# Mutating a minibinder against a TrmB-domain protein

The starting design is an 84-residue, three-helix minibinder lying against a largely helical surface of an archaeal protein, the transcription regulator TrmB N-terminal domain-containing protein. All structures and binding changes here are computed predictions, not observations.

Target: MHLYRGQGMKAPARISSGKGTCRDVLRCIFGLGEVEIEIYRRLLRLGPSRIEALQLSISRDKSTLYRALQRLIEAGLVDREVKNLKRGGQFHEYSAAPPEEIREWVRLCMNDWIDNLREAFDKFDIV

Starting design: PTALEKLEAKIDEMASVLDRVAKLAATDPDAVVLYIELLKSMAQFQNELFDAAGKGQITKKQIYDLADRIEDVFKDYKEKIDAQ

The two are predicted to dock like this:
């Protein structure tokens, strides 16, 4: 295991569980818009947050925030944790993946992307 | 240089820019946001390339055009990084 257990950024399970390529992760990142980026920035500054706290700081309805959070989770930028209340019930807490973990994972993806481009060029005659 | 060699050189420059932003992101949350935006640009270029490959043709002109667009996009990000 080359990743640190407590610090590793995880690609979404479908991407990381097989031989998922960095193309799949970059496609997830490609789908991220201004709302997703704003949420990620706020989570970096606020720390772990519930949807209600995010809604107070971002002027968007809950359905928009949930969709954006799901995209961030699929891209590996946000973790979701289920927490239990002492008196029963559950809530979700969202946290930003640490920047240094994102950098390392993205660097690996970038190398893979470059390799895929070279392979594509070798497959096609580009004279 | 060949079209492939030109594109590879621009990809190397792009990798260097992304490395700079990634190192900054270790200490500055705003640099992480910039890094994500750079990755989105990379994903767009990758999708365009593999879409063309899926259609069974990548032309020399398409490769030169892609290299030029990569240069233009990352010139903007270099200026943003240097202004910080």
């Amino acid at each position: 295991m080359h990743l640190y257990r407590g610090q590793g950024m995880k690609a979404p399970a479908r991407i990381s569980s097989g031989k998922g390529t960095c193309r799949d992760v970059l496609r997830c990142i490609f789908g991220l818009g201004e709302v997703e980026i704003e949420i990620y920035r706020r989570l970096l500054r606020l720390g772990p947050s519930r949807i209600e706290a995010l809604q107070l700081s971002i002027s968007r309805d809950k359905s928009t925030l949930y969709r954006a959070l799901q995209r961030l989770i699929e891209a590996g930028l946000v973790d979701r944790e289920v927490k239990n209340l002492k008196r029963g019930g559950q809530f979700h807490e969202y946290s930003a993946a640490p920047p240094e973990e994102i950098r390392e994972w993205v660097r690996l993806c970038m190398n893979d992307w470059i390799d895929n481009l070279r392979e594509a060029f070798d497959k096609f005659d580009i004279v | 240089p060949t079209a492939l060699e030109k594109l590879e050189a621009k990809i190397d420059e792009m990798a260097s820019v992304l490395d700079r932003v990634a190192k900054l992101a270790a200490t500055d949350p705003d640099a992480v946001v910039l890094y994500i935006e750079l990755l989105k640009s990379m994903a767009q270029f990758q999708n365009e390339l593999f879409d063309a490959a899926g259609k069974g043709q990548i032309t020399k002109k398409q490769i030169y055009d892609l290299a030029d667009r990569i240069e233009d996009v990352f010139k903007d990000y270099k200026e943003k990084i240097d202004a910080q």

The binder's second helix supplies most contacts, running from target Tyr40 past Ile29 and Phe30 to Trp113 and Leu117. Binder Glu8 and Asp30 form salt bridges with target Arg118 and Arg41. Each design below mutates the incumbent, the best binder so far, and is compared with it.

## p.Leu39Phe and p.Lys40Asn

Should this pair be considered a predicted gain-of-binding variant? No, it loses binding, and the model cannot place the binder reliably. In the incumbent's second helix, Leu39 rests against target Ile29 and Val106, while Lys40 lies along target Ile29 and Phe30 and hydrogen-bonds to the Leu32 backbone. Phenylalanine may crowd the site, or asparagine may fall short.

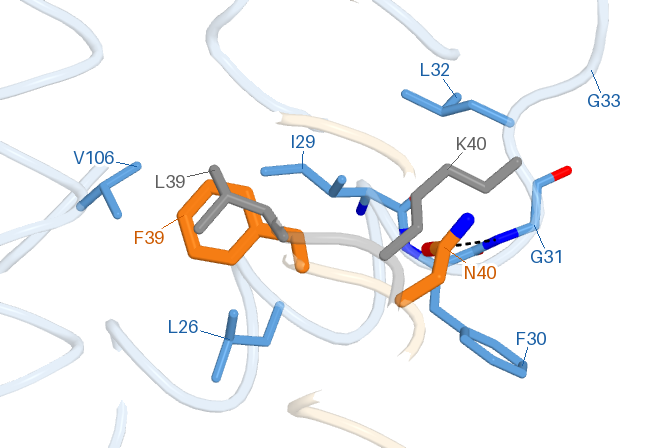
p.Leu39Phe and p.Lys40Asn near target Ile29, Phe30, Leu32 and Val106, with old side chains gray, new ones orange and target residues blue. Dashes in these pictures mark polar contacts in a single prediction; the text follows the consensus of the predictions, so the two can differ.

## p.Leu49Met and p.Gln57Gly

Do these mutations raise predicted affinity? No, it is about unchanged. Methionine, similarly hydrophobic, preserves leucine's contact from the second helix to target Leu117. Binder Gln57, in a loop, only grazes target Phe124, so glycine probably has little to lose.

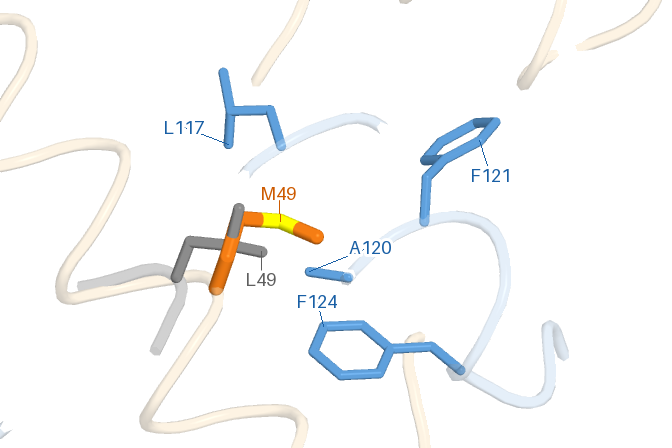
p.Leu49Met beside target Leu117, Ala120, Phe121 and Phe124.

## p.Ile11Leu and p.Asn47Phe

Is modelled binding worse or better with these mutations? Neither; it is much the same. Leucine in the first helix meets target Trp113 and Ile114 just as isoleucine does. Binder Phe47 turns a faint contact with target Arg27 and Phe30 into a fuller one, without evident benefit.

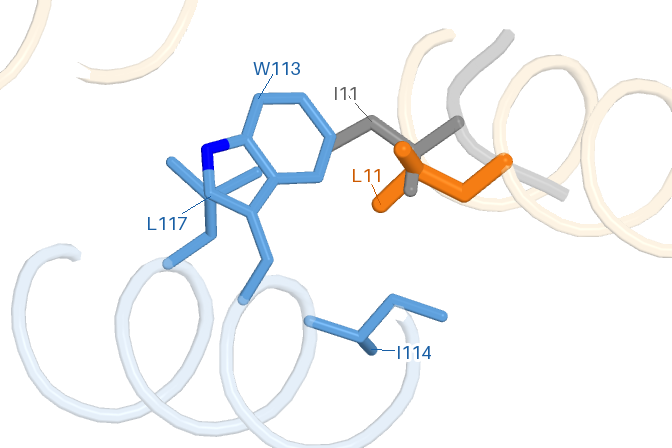
p.Ile11Leu beside target Trp113, Ile114 and Leu117.

## p.Phe45Leu and p.Phe50Ile

True or false: relative to the incumbent, this pair is predicted to favor binding. False; binding is essentially unaffected. In the second helix, the smaller Leu45 loosens the contact with target Trp113, while Ile50 still meets target Arg23. New contacts elsewhere, including binder Ile11 with target Met110, may compensate.

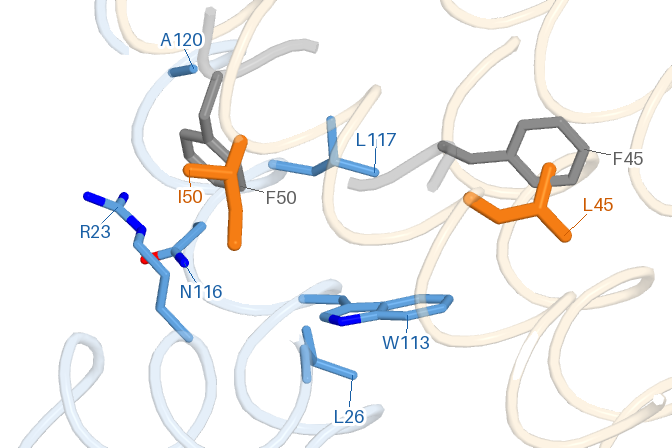
p.Phe50Ile and p.Phe45Leu near target Arg23, Trp113 and Leu117.

## p.Ala26Pro and p.Ser41Val

Should this design count as a gain-of-binding variant? Yes, the predicted gain is large, and it becomes the incumbent, carrying both mutations forward. Binder Ala26, in the loop after the first helix, has no lasting target contact, whereas Pro26 hydrogen-bonds through its backbone to target Arg103. Binder Val21 and Tyr35 also gather around that arginine.

Proline restricts the backbone and may hold the loop in a useful shape. Neither serine nor valine at binder position 41 steadily contacts the target, but valine could act indirectly, so the credit cannot be divided.

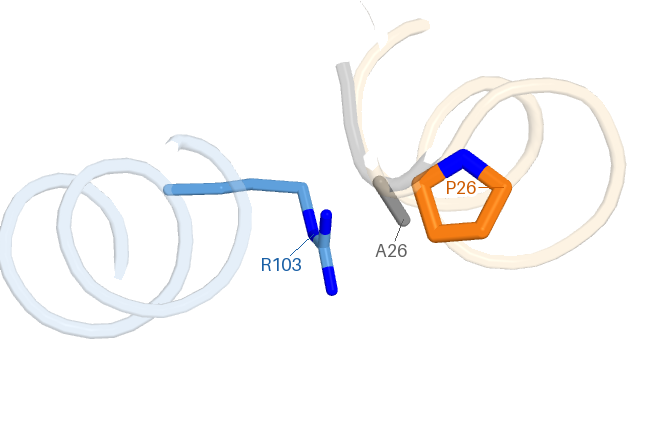
p.Ala26Pro beside target Arg103.

## p.Pro26His and p.Met42Leu

Are these gain-of-affinity mutations? No, predicted affinity falls sharply, and the binder shifts. His26 trades the loop's bond to target Arg103 for contact with Pro99 and a hydrogen bond to Glu100. In the second helix, Met42 touches target Met110 and Trp113; branched Leu42 keeps Met110 and adds Val106 but loses Trp113. The new contacts apparently cannot replace the old.

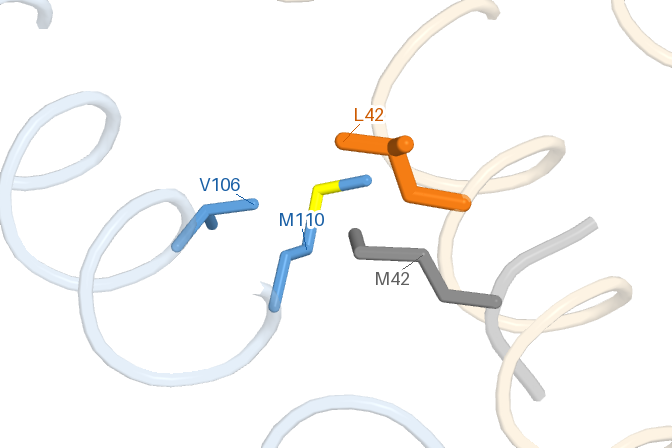
p.Met42Leu near target Val106 and Met110, with the old binder superimposed on the new pose.

## p.Val32Ala and p.Ala52Gln

Is predicted binding worse or better with this pair? Much worse, and the binder moves. Early in the second helix, Val32 sits against target Tyr40 and Pro99, while the shorter alanine meets Arg41 instead. Near that helix's far end, polar Gln52 loses alanine's contact with target Phe124. Weaker hydrophobic anchoring at either end could explain the result.

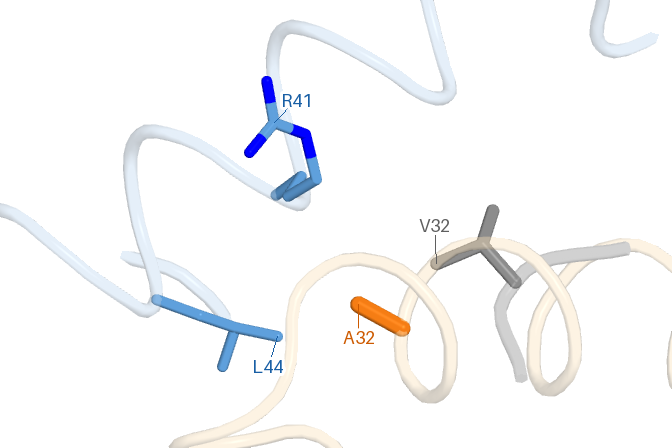
p.Val32Ala near target Arg41 and Leu44, with the old binder superimposed on the new pose.

## p.Tyr35Gln and p.Ala52Ile

True or false: the model favors binding with these mutations. False; it strongly disfavors it. Binder Tyr35 spreads its ring across target Ile102, Arg103 and Val106, whereas glutamine retains only Arg103, presumably leaving hydrophobic surface uncovered. Binder Ile52, though larger than alanine, only brushes target Phe124.

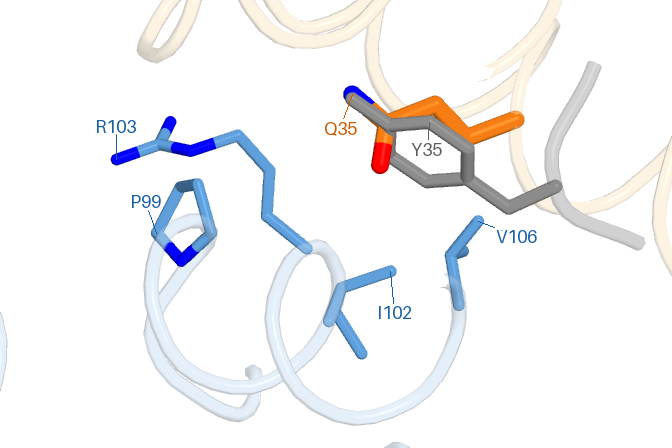
p.Tyr35Gln near target Ile102, Arg103 and Val106.

## p.Ala22Thr and p.Ala43Leu

Should this pair be expected to gain binding? No, it loses a great deal. Thr22, in the first helix, makes weaker contact with target Arg103 than alanine, and binder Pro26 loses its bond there. Leu43, in the second helix, keeps alanine's partners, target Leu26 and Phe30, but its bulk may hold the surfaces apart.

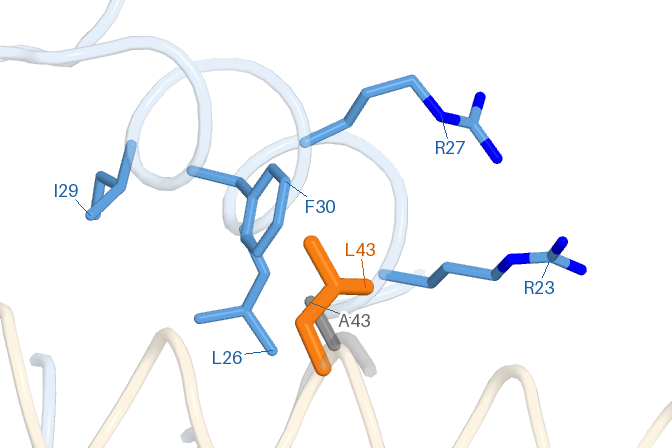
p.Ala43Leu near target Leu26 and Phe30.

## p.Thr27Ser and p.Ala53Val

Do these mutations improve computed affinity? No, they reduce it. Before and after, binder loop position 27 skims target Pro99 and Glu100, and position 53 skims target Phe124. These contacts do not explain the decline, although binder Ile36 also loses target Ile29 and Leu77.

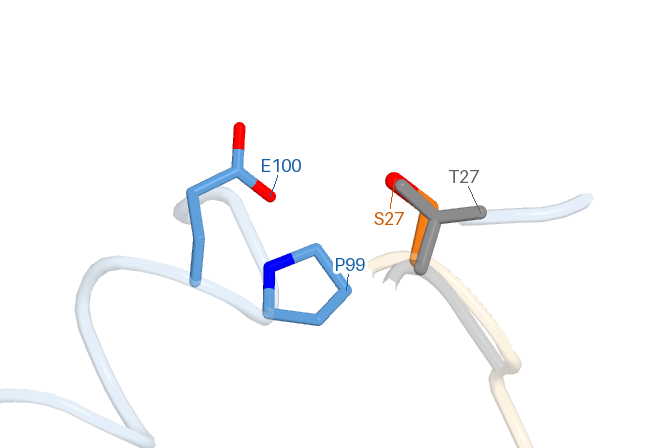
p.Thr27Ser near target Pro99 and Glu100.

## p.Ser16Lys and p.Met42Pro

Is modelled binding worse or better here? Far worse. Binder position 16, in the first helix, has no stable target contact with either residue. Pro42 still touches target Met110 and Trp113 and adds Leu26, but the backbone hydrogen bond to Trp113 disappears. Proline lacks the amide hydrogen a helix needs and may distort this one.

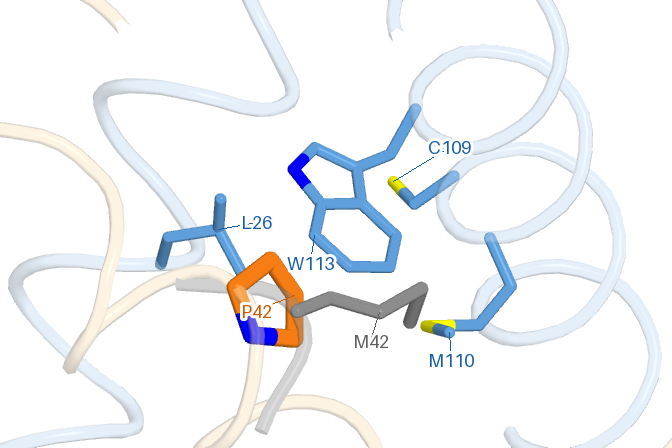
p.Met42Pro near target Leu26, Met110 and Trp113.

## p.Pro26Ile and p.Gln44His

True or false: this pair is expected to favor binding. False; it heavily disfavors binding, and the pose changes. Binder His44 sits more fully against target Phe30 than glutamine does, but Ile26 gives up the bond to target Arg103 and scarcely reaches Glu100. As with His26, removing proline may unsettle the loop, though neither replacement is tested alone.

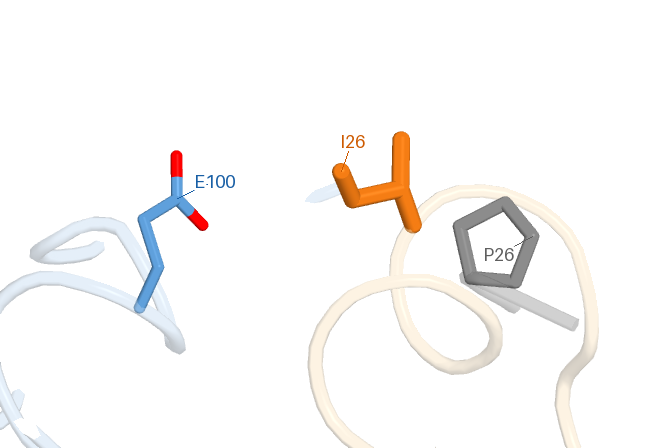
p.Pro26Ile near target Glu100, with the old binder superimposed on the new pose.

## p.Leu39Ile and p.Leu49Ile

Should this design be considered a gain-of-binding variant? No, the predicted loss is large. Binder Ile39 keeps target Leu26, Ile29 and Val106 but loses Trp105. Binder Ile49 exchanges leucine's contact with target Ala120 for glancing ones with Leu117 and Phe124. Isoleucine branches nearer the backbone, so shape may matter as much as hydrophobicity.

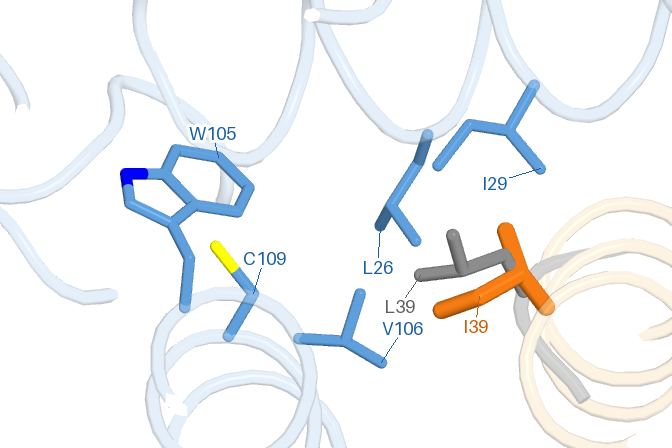
p.Leu39Ile near target Leu26, Ile29, Trp105 and Val106.

## p.Ala22Gln and p.Phe45Tyr

Is this a gain-of-affinity pair? No, modelled affinity drops steeply. Binder Gln22 adds a hydrogen bond to target Arg103. However, binder Phe45 now spans target Trp113, Leu117 and Phe121, and tyrosine keeps only Trp113. Its hydroxyl may suit this nonpolar patch poorly, whereas the earlier, tolerated leucine adds no polarity.

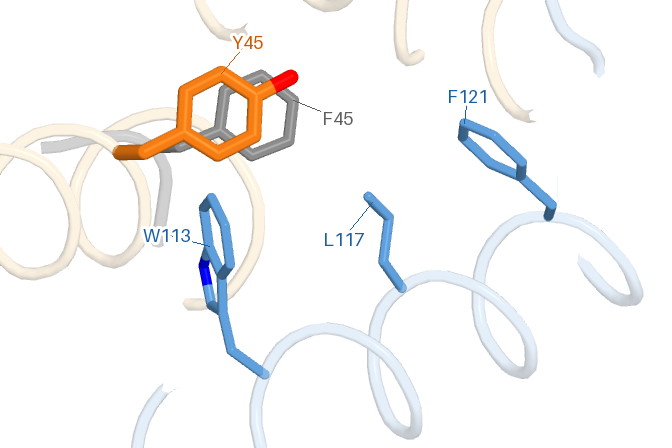
p.Phe45Tyr near target Trp113, Leu117 and Phe121.

## p.Ala52Gly and p.Ile58Ser

Is predicted binding worse or better with these mutations? Considerably worse. Binder Gly52 loses target Phe124. In the following loop, Ile58 nestles among target Phe121, Phe124 and Ile126, with backbone hydrogen bonds to Asp125 and Val127; serine maintains none of this. Both mutations remove hydrophobic surface, plausibly releasing the target's C-terminal tail.

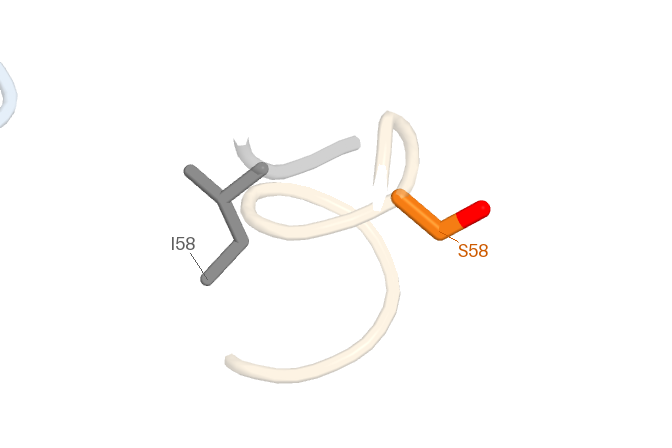
p.Ile58Ser, with the old binder superimposed on the new pose and no target residue near enough to draw.

## p.Lys40Arg and p.Gln46Glu

True or false: the prediction favors this design over the incumbent. False; binding is predicted to weaken. Binder Arg40 preserves the hydrogen bond to the target's Leu32 backbone but loses lysine's contact with Ile29. Binder Glu46 firms up faint contacts with target Trp113 and Asn116, hydrogen-bonding to the latter. Lysine's slimmer tip may fit better, or the added negative charge may be costly.

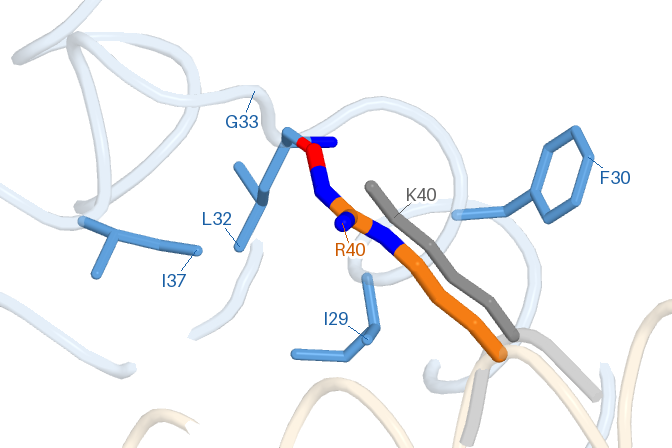
p.Lys40Arg near target Ile29 and Leu32.

## p.Ile36Gly and p.Ala52Arg

Should this pair count as a predicted gain of binding? No, it is a large loss, with no dependable placement of the binder. In the incumbent, Ile36 fills a hydrophobic site formed by target Ile29, Leu32, Ile37 and Leu77. Glycine would empty it and may weaken the helix, while Arg52 puts a long, charged side chain where alanine meets target Phe124.

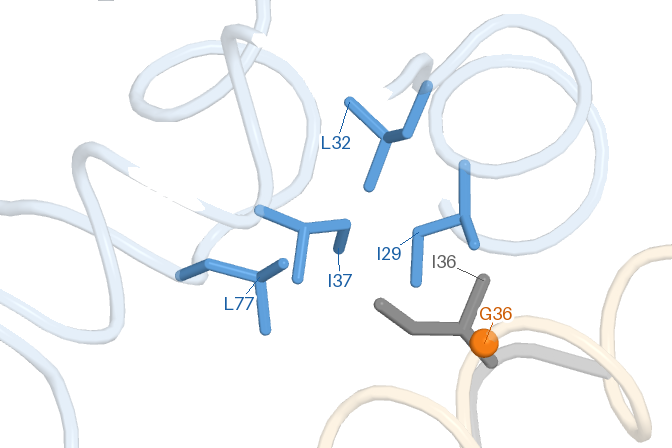
p.Ile36Gly near target Ile29, Leu32, Ile37 and Leu77.

## p.Gly56Leu and p.Ile58Val

Are these gain-of-affinity mutations? Yes, predicted affinity improves, and this design becomes the incumbent. In the binder's loop, Leu56 replaces glycine's backbone bond to target Asp125 with hydrophobic contact to Ile126. Val58 only grazes that residue, giving up isoleucine's broader contacts.

The binder shifts: its Leu4 and Leu7 leave target Phe121, its Met14 meets target Trp113, and its Pro26 forms a backbone bond with target Glu100. The gain may therefore come from the new pose rather than either side chain alone.

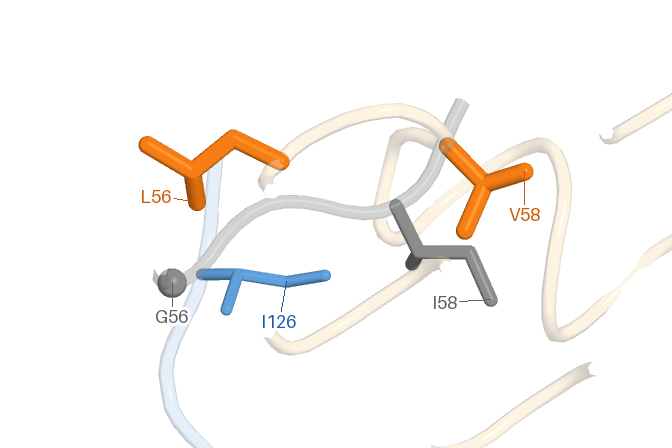
p.Ile58Val and p.Gly56Leu near target Ile126, with the old binder superimposed on the new pose.

## What this target wants from a binder

The best design carries p.Ala26Pro, p.Ser41Val, p.Gly56Leu and p.Ile58Val. It is predicted to bind far better than the starting design, with a confidently modelled interface.

Final design: PTALEKLEAKIDEMASVLDRVAKLAPTDPDAVVLYIELLKVMAQFQNELFDAAGKLQVTKKQIYDLADRIEDVFKDYKEKIDAQ

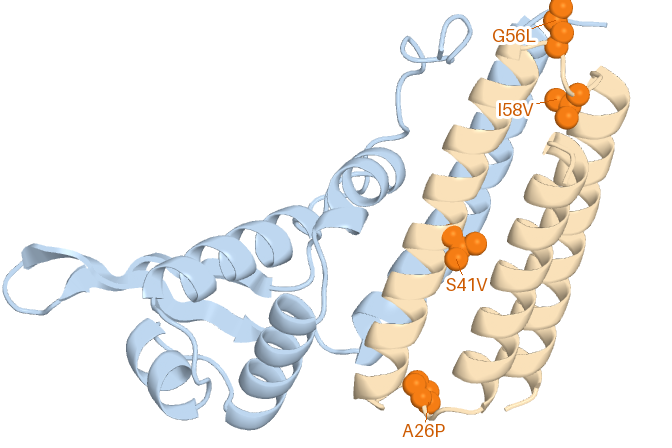
The final complex, with the target pale blue, the binder pale orange and side chains that differ from the start as orange spheres.

The predictions favor a hydrophobic face on the binder's second helix: Val32 against target Tyr40, aromatic Tyr35 over target Ile102 and Val106, and Ile36 and Leu39 around target Ile29. Binder Met42 and Phe45 cover target Trp113, small Ala43 fits against target Leu26 and Phe30, and Lys40 reaches the target's Leu32 backbone.

The favored loops carry Pro26 beside target Arg103 and a hydrophobic side chain, finally Leu56, against target Ile126. In the final pose the third helix also contributes, with Ile70 and Phe74 on target Trp113 and acidic Asp68 and Glu71 pairing with target Arg118, although none of these is tested by mutation.

The predictions argue against replacing binder Pro26 or Ala52, putting proline or glycine within the second helix, and shrinking or adding polarity to its main hydrophobic anchors, though Leu45 is tolerated in the starting design. Because mutations come in pairs, these preferences remain inferences, and an extra hydrogen bond alone does not signal better predicted binding.